Designing a binder for the ribosomal protein bL21, one change at a time

The most distinctive residue at this site is a glutamine in the middle of a target strand. Its side chain offers a surface to pack against, and its backbone can hydrogen-bond with a binder. A lysine sits just before it in the sequence, and a tyrosine and another lysine just after, so grease, polarity and positive charge lie close together. Nearby are a patch of isoleucine and leucine and a loop carrying a proline and a second tyrosine.

The target is the large ribosomal subunit protein bL21 from the Parcubacteria group, a component of the bacterial ribosome. The binder is an 80-residue helical miniprotein. Every structure here, and every verdict on whether a change helps or hurts binding, is computed, not measured.

Target sequence: MFAIIETGGKQYKVTSGEKLKVEKLGLKAGESVMFENVLLTNDGKETMIGQPYLKGTAVKAKVLAEGKDKKKIVFRFHSKTRYRKLKGHRQQHTLIEIETVA

Starting binder sequence: GPSAREKAKSFAKRVKKVLKKNGIDPDEILESDSIRDNLEDILEDLGAKDLIKEMERIFGKNPKDFSRNMAVFIAELLSQ

The predicted pose of the binder on its target:
């Protein structure tokens, strides 16, 4: 079973027990968060699609840490130049652990 | 209309075709980072400028339209 949540204007696939980085939440490590903006669930049989959000569905998670990603190297191929572009940018994030998808 | 849902579905089919041609598993769009960022990065790497423009039309700046269209997109992306 998985869900698609929306937080910080972005969407993420989540499953119970998964750890992932999301847009900064402004919470402390150890705090719980409830994501109520659930776009979609799939229980292995059926996909439920929200309009835009499913009512009565939430994802509970625990904050593990807040921080910034290290400078990210982005490789791109452009049709004109066919080169790899070294690109750095930092994203503020919150590392969370998914507790329940329901 | 036909319209937002059908456009998101059609876009997903076009994305799946391009990924298949390039030997890329659609599940890579769903992995670790945000779905939109992964999609944009993959399409940029492939030089799929028309698909990037369509992504921007469908997922726009309206969070509600973007959210519903993203759900439809993901459902179609994962279908067989």
């Amino acid at each position: 079973m998985f869900a698609i949540i929306e937080t910080g204007g972005k969407q993420y696939k989540v499953t119970s027990g998964e750890k992932l980085k999301v847009e900064k939440l402004g919470l402390k490590a150890g705090e719980s968060v409830m994501f109520e903006n659930v776009l979609l669930t799939n229980d292995g049989k059926e996909t439920m699609i929200g309009q835009p959000y499913l009512k009565g569905t939430a994802v509970k998670a625990k904050v593990l840490a807040e921080g910034k990603d290290k400078k990210k190297i982005v490789f791109r191929f452009h049709s004109k130049t066919r080169y790899r572009k070294l690109k750095g940018h930092r994203q503020q994030h919150t590392l969370i652990e998914i507790e329940t998808v329901a | 209309g036909p319209s937002a849902r059908e456009k998101a579905k059609s876009f997903a089919k076009r994305v799946k075709k391009v990924l298949k041609k390039n030997g890329i598993d659609p599940d890579e769009i769903l992995e670790s980072d945000s779905i939109r960022d992964n999609l944009e990065d993959i399409l940029e790497d492939l030089g799929a400028k028309d698909l990037i423009k369509e992504m921007e039309r469908i997922f726009g700046k309206n969070p509600k339209d973007f959210s519903r269209n993203m759900a439809v997109f993901i459902a179609e992306l994962l279908s067989q």

The glutamine is Gln11, flanked by Lys10, Tyr12 and Lys13. In the starting model, the binder's Ile35 packs on the target's Ile4, Gln11 and Tyr12 and pairs backbone to backbone with Gln11. Binder Asp37 forms a salt bridge with Lys10. The binder's last helix covers the rest: Phe66 and Met70 on Gln11, Ser67 by the loop, and Ile74, Ala75 and Leu78 along the greasy patch. Each mutant below is compared with the baseline, the best design so far, and changes such as I35M are always in the binder.

The first mutant is I35M, at the start of helix 3, where Ile35 makes the contacts just described. It is predicted to be a far worse binder than the baseline, which stays as it was. The model finds no reliable placement for Met35, so there are no new contacts to read. Methionine is just as greasy but unbranched and more flexible, so shape may be what matters here.

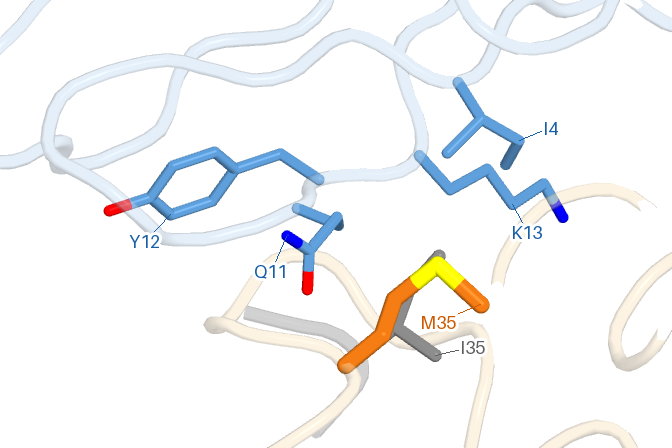
Close-up of I35M, with the old side chain in gray, the new one in orange and the target's Ile4, Gln11, Tyr12 and Lys13 in blue. Each close-up shows one of several predicted models, with close polar atoms joined by dashes; the text goes by what most predictions agree on, which may be fewer bonds.

Next is M70Q, in the last helix, where Met70 packs on the target's Gln11 and Leu39. Against the target, this mutant is modelled as performing far worse than the baseline, so Met70 stays. The new side chain has no trustworthy position. A likely reason is that glutamine, though similar in length, puts a polar amide beside a leucine.

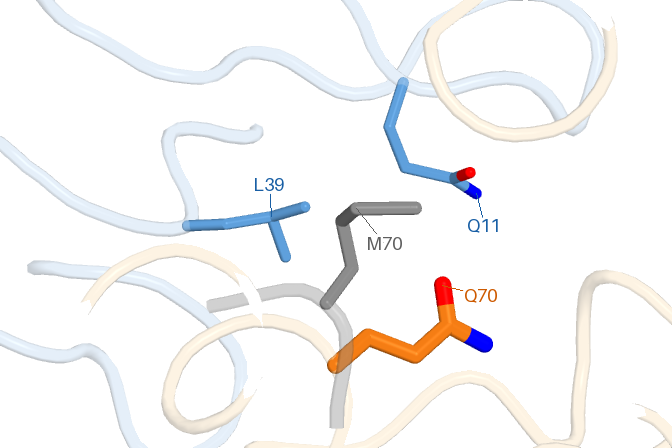
Close-up of M70Q, with the target's Gln11 and Leu39.

R68Q lies two residues earlier in the same helix. Arg68 only grazes the target's Gln51 and Pro52. The predicted verdict for the mutant against the baseline is better, and Gln68 is carried forward. Its side chain now hydrogen-bonds to the backbone of the target's Gly50 and packs on Gln51 and Pro52. Elsewhere, binder Asp41 picks up a salt bridge with the target's Lys87. The neutral amide probably suits this polar loop better than an arginine that hardly engaged it.

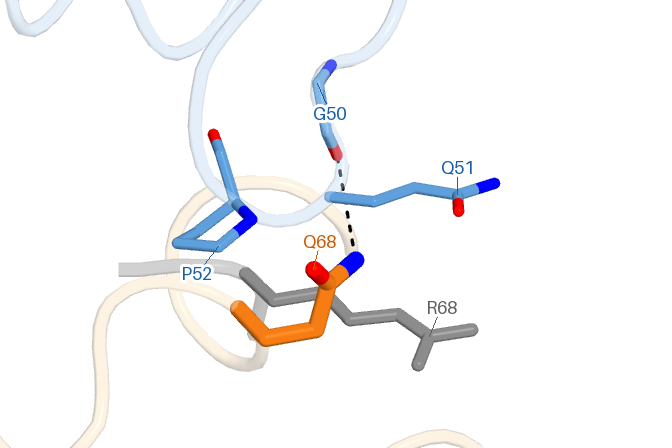
Close-up of R68Q, with the target's Gly50, Gln51 and Pro52.

I35Y returns to the residue beside Gln11, where Ile35 still packs on Ile4, Gln11 and Tyr12 and keeps its backbone pairing. The mutant is expected to bind the target far less tightly than the baseline, and Ile35 is kept. Tyr35 has no dependable pose. The simplest inference is size: an aromatic ring needs much more room than isoleucine.

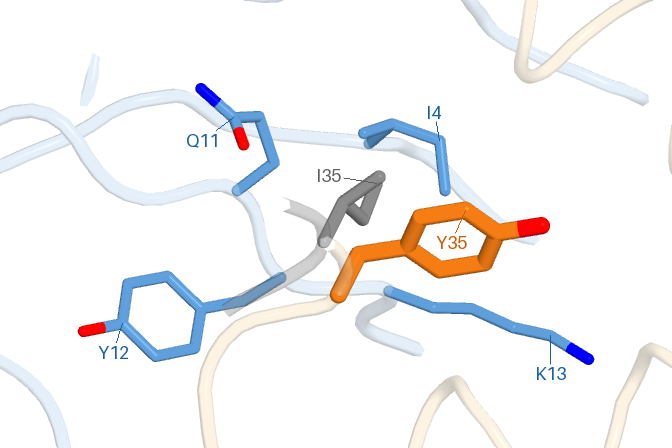
Close-up of I35Y, with the target's Ile4, Gln11, Tyr12 and Lys13.

The next mutant combines R36E, K64E and A71G. Arg36 brushes the target's Gln11, Lys64 has no steady contact, and Ala71 lightly touches Leu39, Leu40, Ile49 and Gly50. Together the changes look like a far worse binder than the baseline in the prediction, and none is kept. Glu36 grazes Gly9 and Gln11, Glu64 still touches nothing steadily, and Gly71 loses its light touch on Gly50. Glycine tends to loosen a helix, which may contribute, but these small contact changes don't explain so large a drop or say which change caused it.

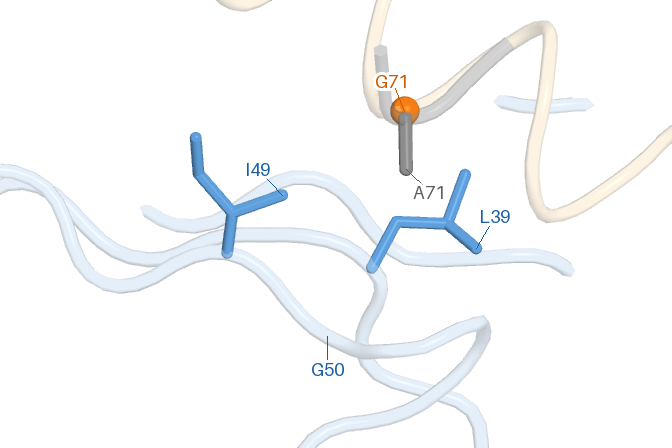
Close-up of A71G, with the target's Leu39, Ile49 and Gly50.

Another triple, L30Y, E31G and D33E, falls at the end of helix 2 and in the loop after it. Leu30 packs on the target's Lys13, Glu31 forms a salt bridge with the same lysine, and Asp33 forms one with Arg90. The mutant is predicted to perform worse than the baseline, which stands. Tyr30 still packs on Lys13 and Glu33 finds a new partner in Lys87, but Gly31 merely grazes Glu18. Losing the charge pair with Lys13 is a plausible cause, though the three changes can't be separated here.

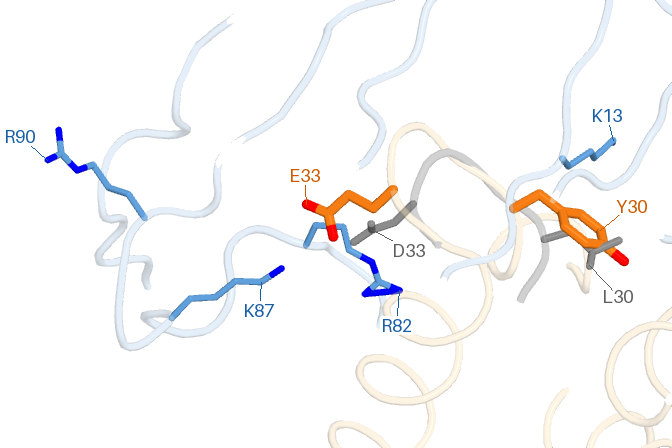
Close-up of D33E and L30Y, with the target's Lys13, Arg82, Lys87 and Arg90.

K64Q stands alone, in the loop before the last helix, where Lys64 has no steady contact with the target. The computed comparison with the baseline comes out about the same, and the baseline keeps its lysine. Gln64 does no more than brush the target's Glu6. A position that hardly meets the target probably has little say in binding.

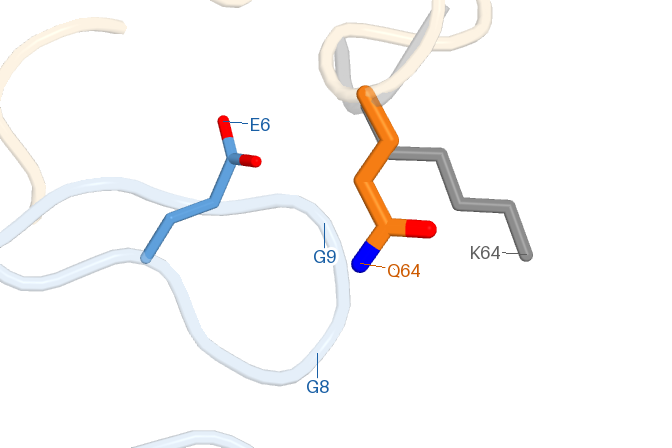
Close-up of K64Q, with the target's Glu6, Gly8 and Gly9.

L30Y comes back with S67T and L78M. Leu30 packs on Lys13, Leu78 packs on the target's Phe2, and Ser67 hydrogen-bonds to Glu6 and Tyr53 while packing on Pro52 and Tyr53. This mutant is predicted to bind less tightly than the baseline, so all three are dropped. Tyr30 and Met78 keep their packing. Thr67 packs on more residues, now including Glu6 and Leu39, but loses the hydrogen bond to Tyr53, and binder Met70 no longer packs on Leu39. The extra methyl of threonine may crowd this spot, but the effect can't be pinned on one change.

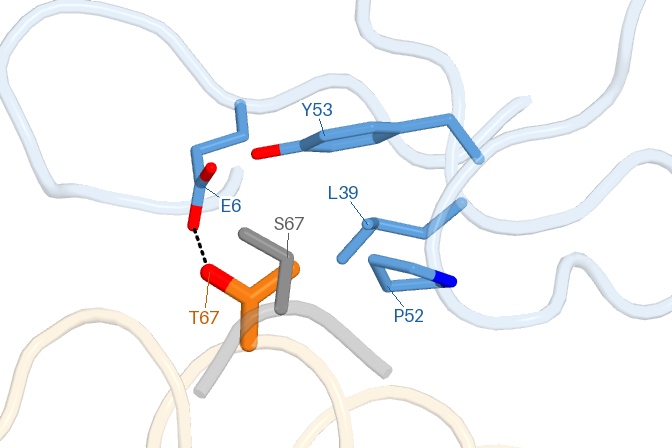
Close-up of S67T, with the target's Glu6, Leu39, Pro52 and Tyr53.

S34Y is in the loop just before helix 3, where Ser34 packs on the target's Lys10 and Tyr12. The prediction makes this mutant look like a far worse binder than the baseline, and Ser34 remains. Tyr34 keeps that packing and adds hydrogen bonds to Lys10 and Gln91, yet the whole binder shifts and Asp37 loses its salt bridge with Lys10. The ring is probably too bulky for the original arrangement, and its new bonds don't make up for the disruption.

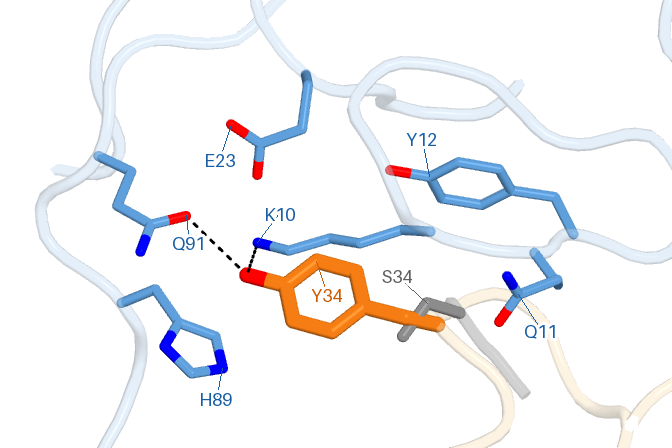
Close-up of S34Y, with the target's Lys10, Gln11, Tyr12, Glu23, His89 and Gln91.

E31V tests one loop residue by itself. Glu31 holds a salt bridge with the target's Lys13. Against the target, the mutant is modelled as performing worse than the baseline, which keeps its glutamate. Val31 has no steady contact, and the salt bridge between binder Asp41 and Lys87 disappears too. Valine can't pair with a lysine's charge, which fits the result.

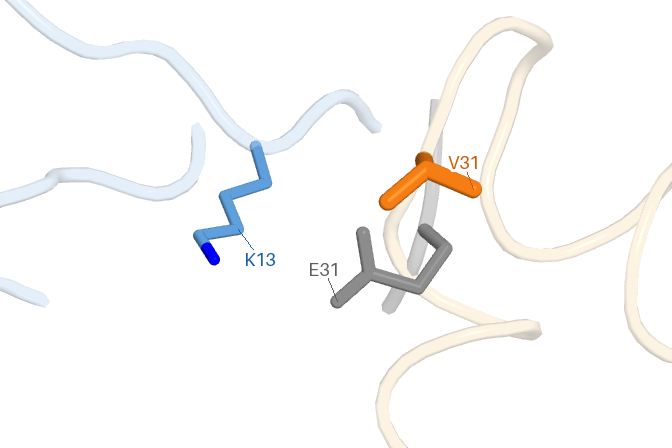
Close-up of E31V, with the target's Lys13.

I35T swaps Ile35, with its packing on Ile4, Gln11 and Tyr12 and its backbone pairing, for a smaller branched residue. The predicted verdict against the baseline is far worse, and the change is not kept. Thr35 only grazes Gln11, the backbone pairing is gone, and Ser34 no longer packs on Tyr12, although Ala71 now packs on Leu39. Threonine is branched like isoleucine but smaller and more polar, so it probably gives up too much greasy contact.

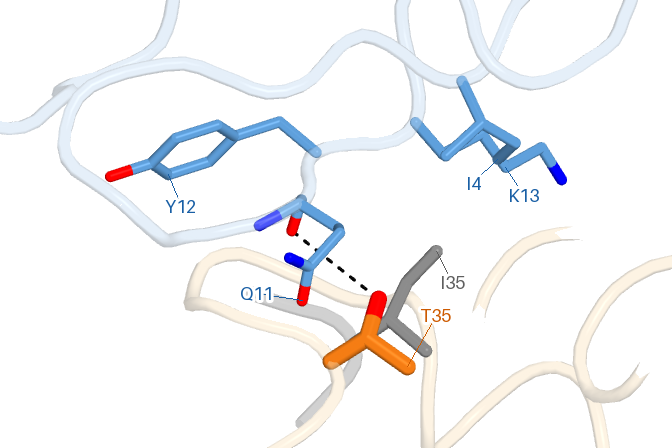
Close-up of I35T, with the target's Ile4, Gln11, Tyr12 and Lys13.

E44D, Q68R and M70A come as a set. Glu44 has no steady contact, Gln68 bonds to the backbone of Gly50 and packs on Gln51 and Pro52, and Met70 packs on Gln11 and Leu39. The set is expected to bind less tightly than the baseline, which is unchanged. Asp44 gains a salt bridge with the target's Lys85 and Ala71 packs on Leu39, but Arg68 and Ala70 make only light contact and Ser67 stops packing on Pro52. The lost contacts in the last helix probably outweigh the new charge pair, with no way to divide the blame.

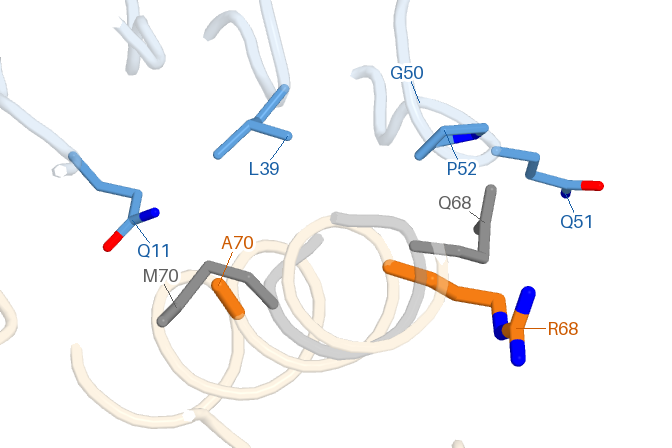
Close-up of Q68R and M70A, with the target's Gln11, Leu39, Gly50, Gln51 and Pro52.

A71T changes a small residue facing the greasy patch, where Ala71 lightly touches Leu39, Leu40, Ile49 and Gly50. In the prediction, this mutant looks like a better binder than the baseline, and Thr71 is carried forward. It packs on Leu39 and Gly50, and its side chain hydrogen-bonds to the backbone of Pro52. Leu78 gains packing on Leu40, while Met70 loses Leu39 and Ile74 loses Leu40. Threonine's extra methyl and hydroxyl likely turn a glancing touch into real contact.

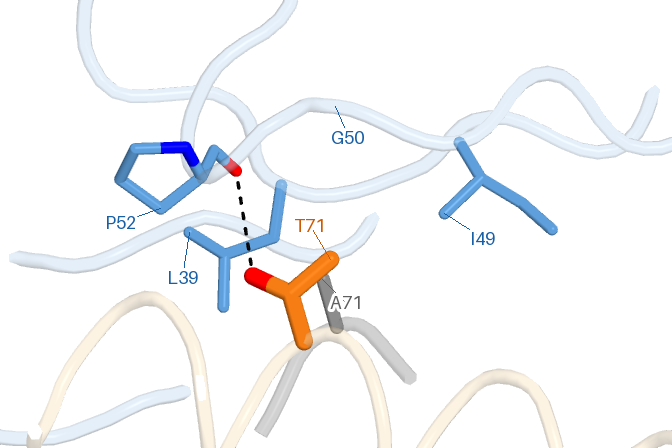
Close-up of A71T, with the target's Leu39, Ile49, Gly50 and Pro52.

I35T is tried once more, now on the baseline with Thr71. Here Ile35 packs on Ile4 and Gln11 and keeps its backbone pairing. The mutant is predicted to perform worse than the baseline, so Ile35 stays. Thr35 keeps the pairing, packs on Gln11 and even adds a side-chain hydrogen bond to that residue's backbone, but it no longer packs on Ile4. The missing greasy contact is the likeliest cost.

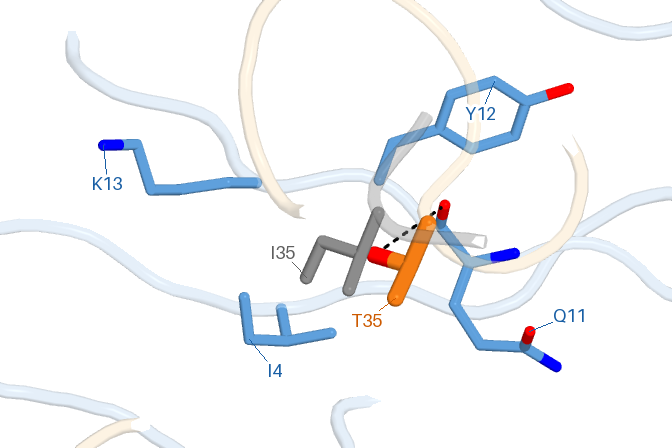
Close-up of I35T on the newer baseline, with the target's Ile4, Gln11, Tyr12 and Lys13.

G60N lies in a loop away from the target, and Gly60 has no steady contact. The computed verdict against the baseline is about the same, and the glycine is retained. Asn60 touches nothing steadily either, though Thr71 no longer packs on Gly50. Distance from the target probably explains the small effect.

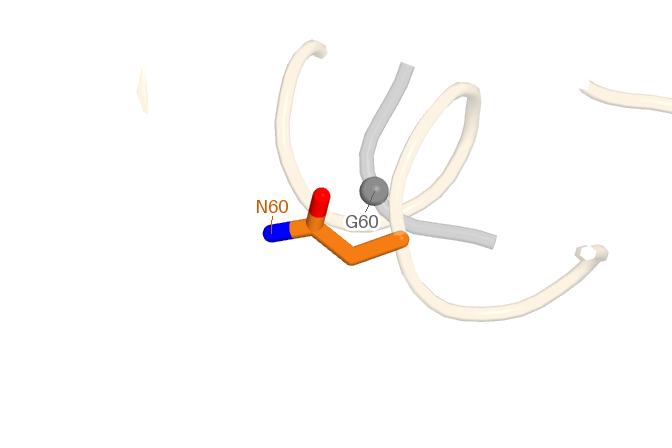
Close-up of G60N, where no target residue is close enough to be drawn.

The next set is D33G, R36K and S79E. Asp33 forms a salt bridge with the target's Lys72, Arg36 grazes Gln11, and Ser79 has no steady contact. This mutant is predicted to bind more tightly than the baseline, and all three changes are carried forward. Gly33 brushes Gln11 and Tyr12, Lys36 still grazes Gln11, and Glu79 touches nothing steadily. Ile35 regains its packing on Tyr12, while Leu30 loses Lys13. With a salt bridge gone, the contacts don't clearly explain the gain, and no single change can claim it.

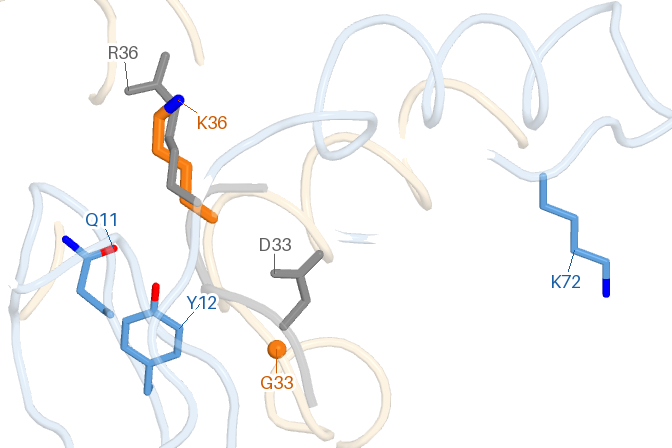
Close-up of D33G and R36K, with the target's Gln11, Tyr12 and Lys72.

M70Y puts a ring where Met70 packs on Gln11. Against the target, the mutant is modelled as far worse than the baseline, which keeps its methionine. Tyr70 also packs on Gln11, but binder Phe66 loses its own packing there. The bulky ring may be crowding out its neighbor.

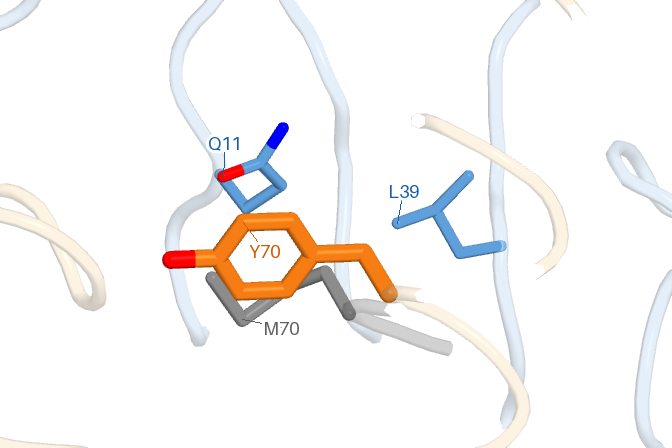
Close-up of M70Y, with the target's Gln11 and Leu39.

E40V, D41K and T71Y are made together. Glu40 and Asp41 have no steady contact in this baseline, while Thr71 packs on Leu39 and Gly50 and bonds to the backbone of Pro52. The prediction is a far worse binder than the baseline, and none of the three is kept. None of the new side chains settles into a reliable position. Tyrosine is much larger than threonine, which may matter, but the changes can't be told apart.

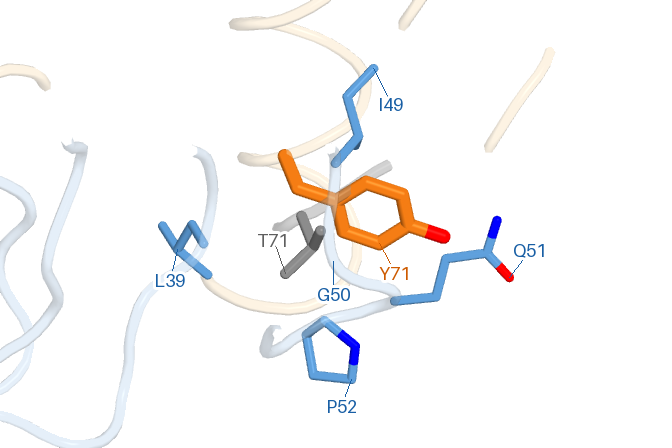
Close-up of T71Y, with the target's Leu39, Ile49, Gly50, Gln51 and Pro52.

The best design overall is therefore the baseline carrying R68Q, A71T, D33G, R36K and S79E. It is predicted to be far better than the starting binder, with a confidently modelled interface.

Final binder sequence: GPSAREKAKSFAKRVKKVLKKNGIDPDEILESGSIKDNLEDILEDLGAKDLIKEMERIFGKNPKDFSQNMTVFIAELLEQ

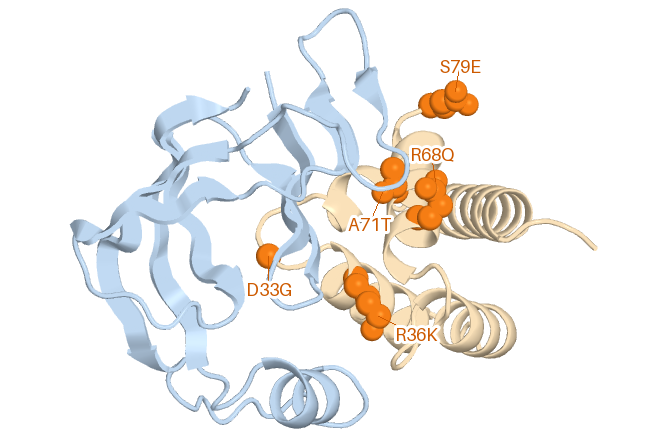
The whole final complex, with the target in pale blue, the binder in pale orange and the side chains that differ from the start as orange spheres.

What does this target want? The predictions favor an isoleucine at 35, beside Gln11: methionine, tyrosine and threonine all score as losses, so both its compact, branched shape and its grease seem to count. Position 70 favors methionine. Glutamine and tyrosine are each predicted to be far worse there, and alanine appears only in a losing set.

By the Gly50 to Pro52 loop, the predictions favor a neutral glutamine at 68 and a threonine at 71. Glycine and tyrosine at 71 appear only in losing sets, so the case for a mid-sized side chain is suggestive. Keep 34 small, since tyrosine there shifts the pose. Serine at 67 looks sensible beside Glu6 and Tyr53, though threonine was never tested alone.

Acids can suit the target's lysines. Asp37 pairs with Lys10 in the final model but was never varied. Replacing Glu31 with valine is predicted to hurt, though its salt bridge with Lys13 is not among the final model's main contacts. Not every acid is needed: Asp33 gives way to glycine within a winning set. Phe66, Ile74, Ala75 and Leu78 supply greasy contact with Gln11, Ile4, Ile49, and Phe2 and Leu40 respectively; only Leu78 was varied, and never alone. The main things to avoid are bulky rings in tight spots and polar swaps where the binder meets grease.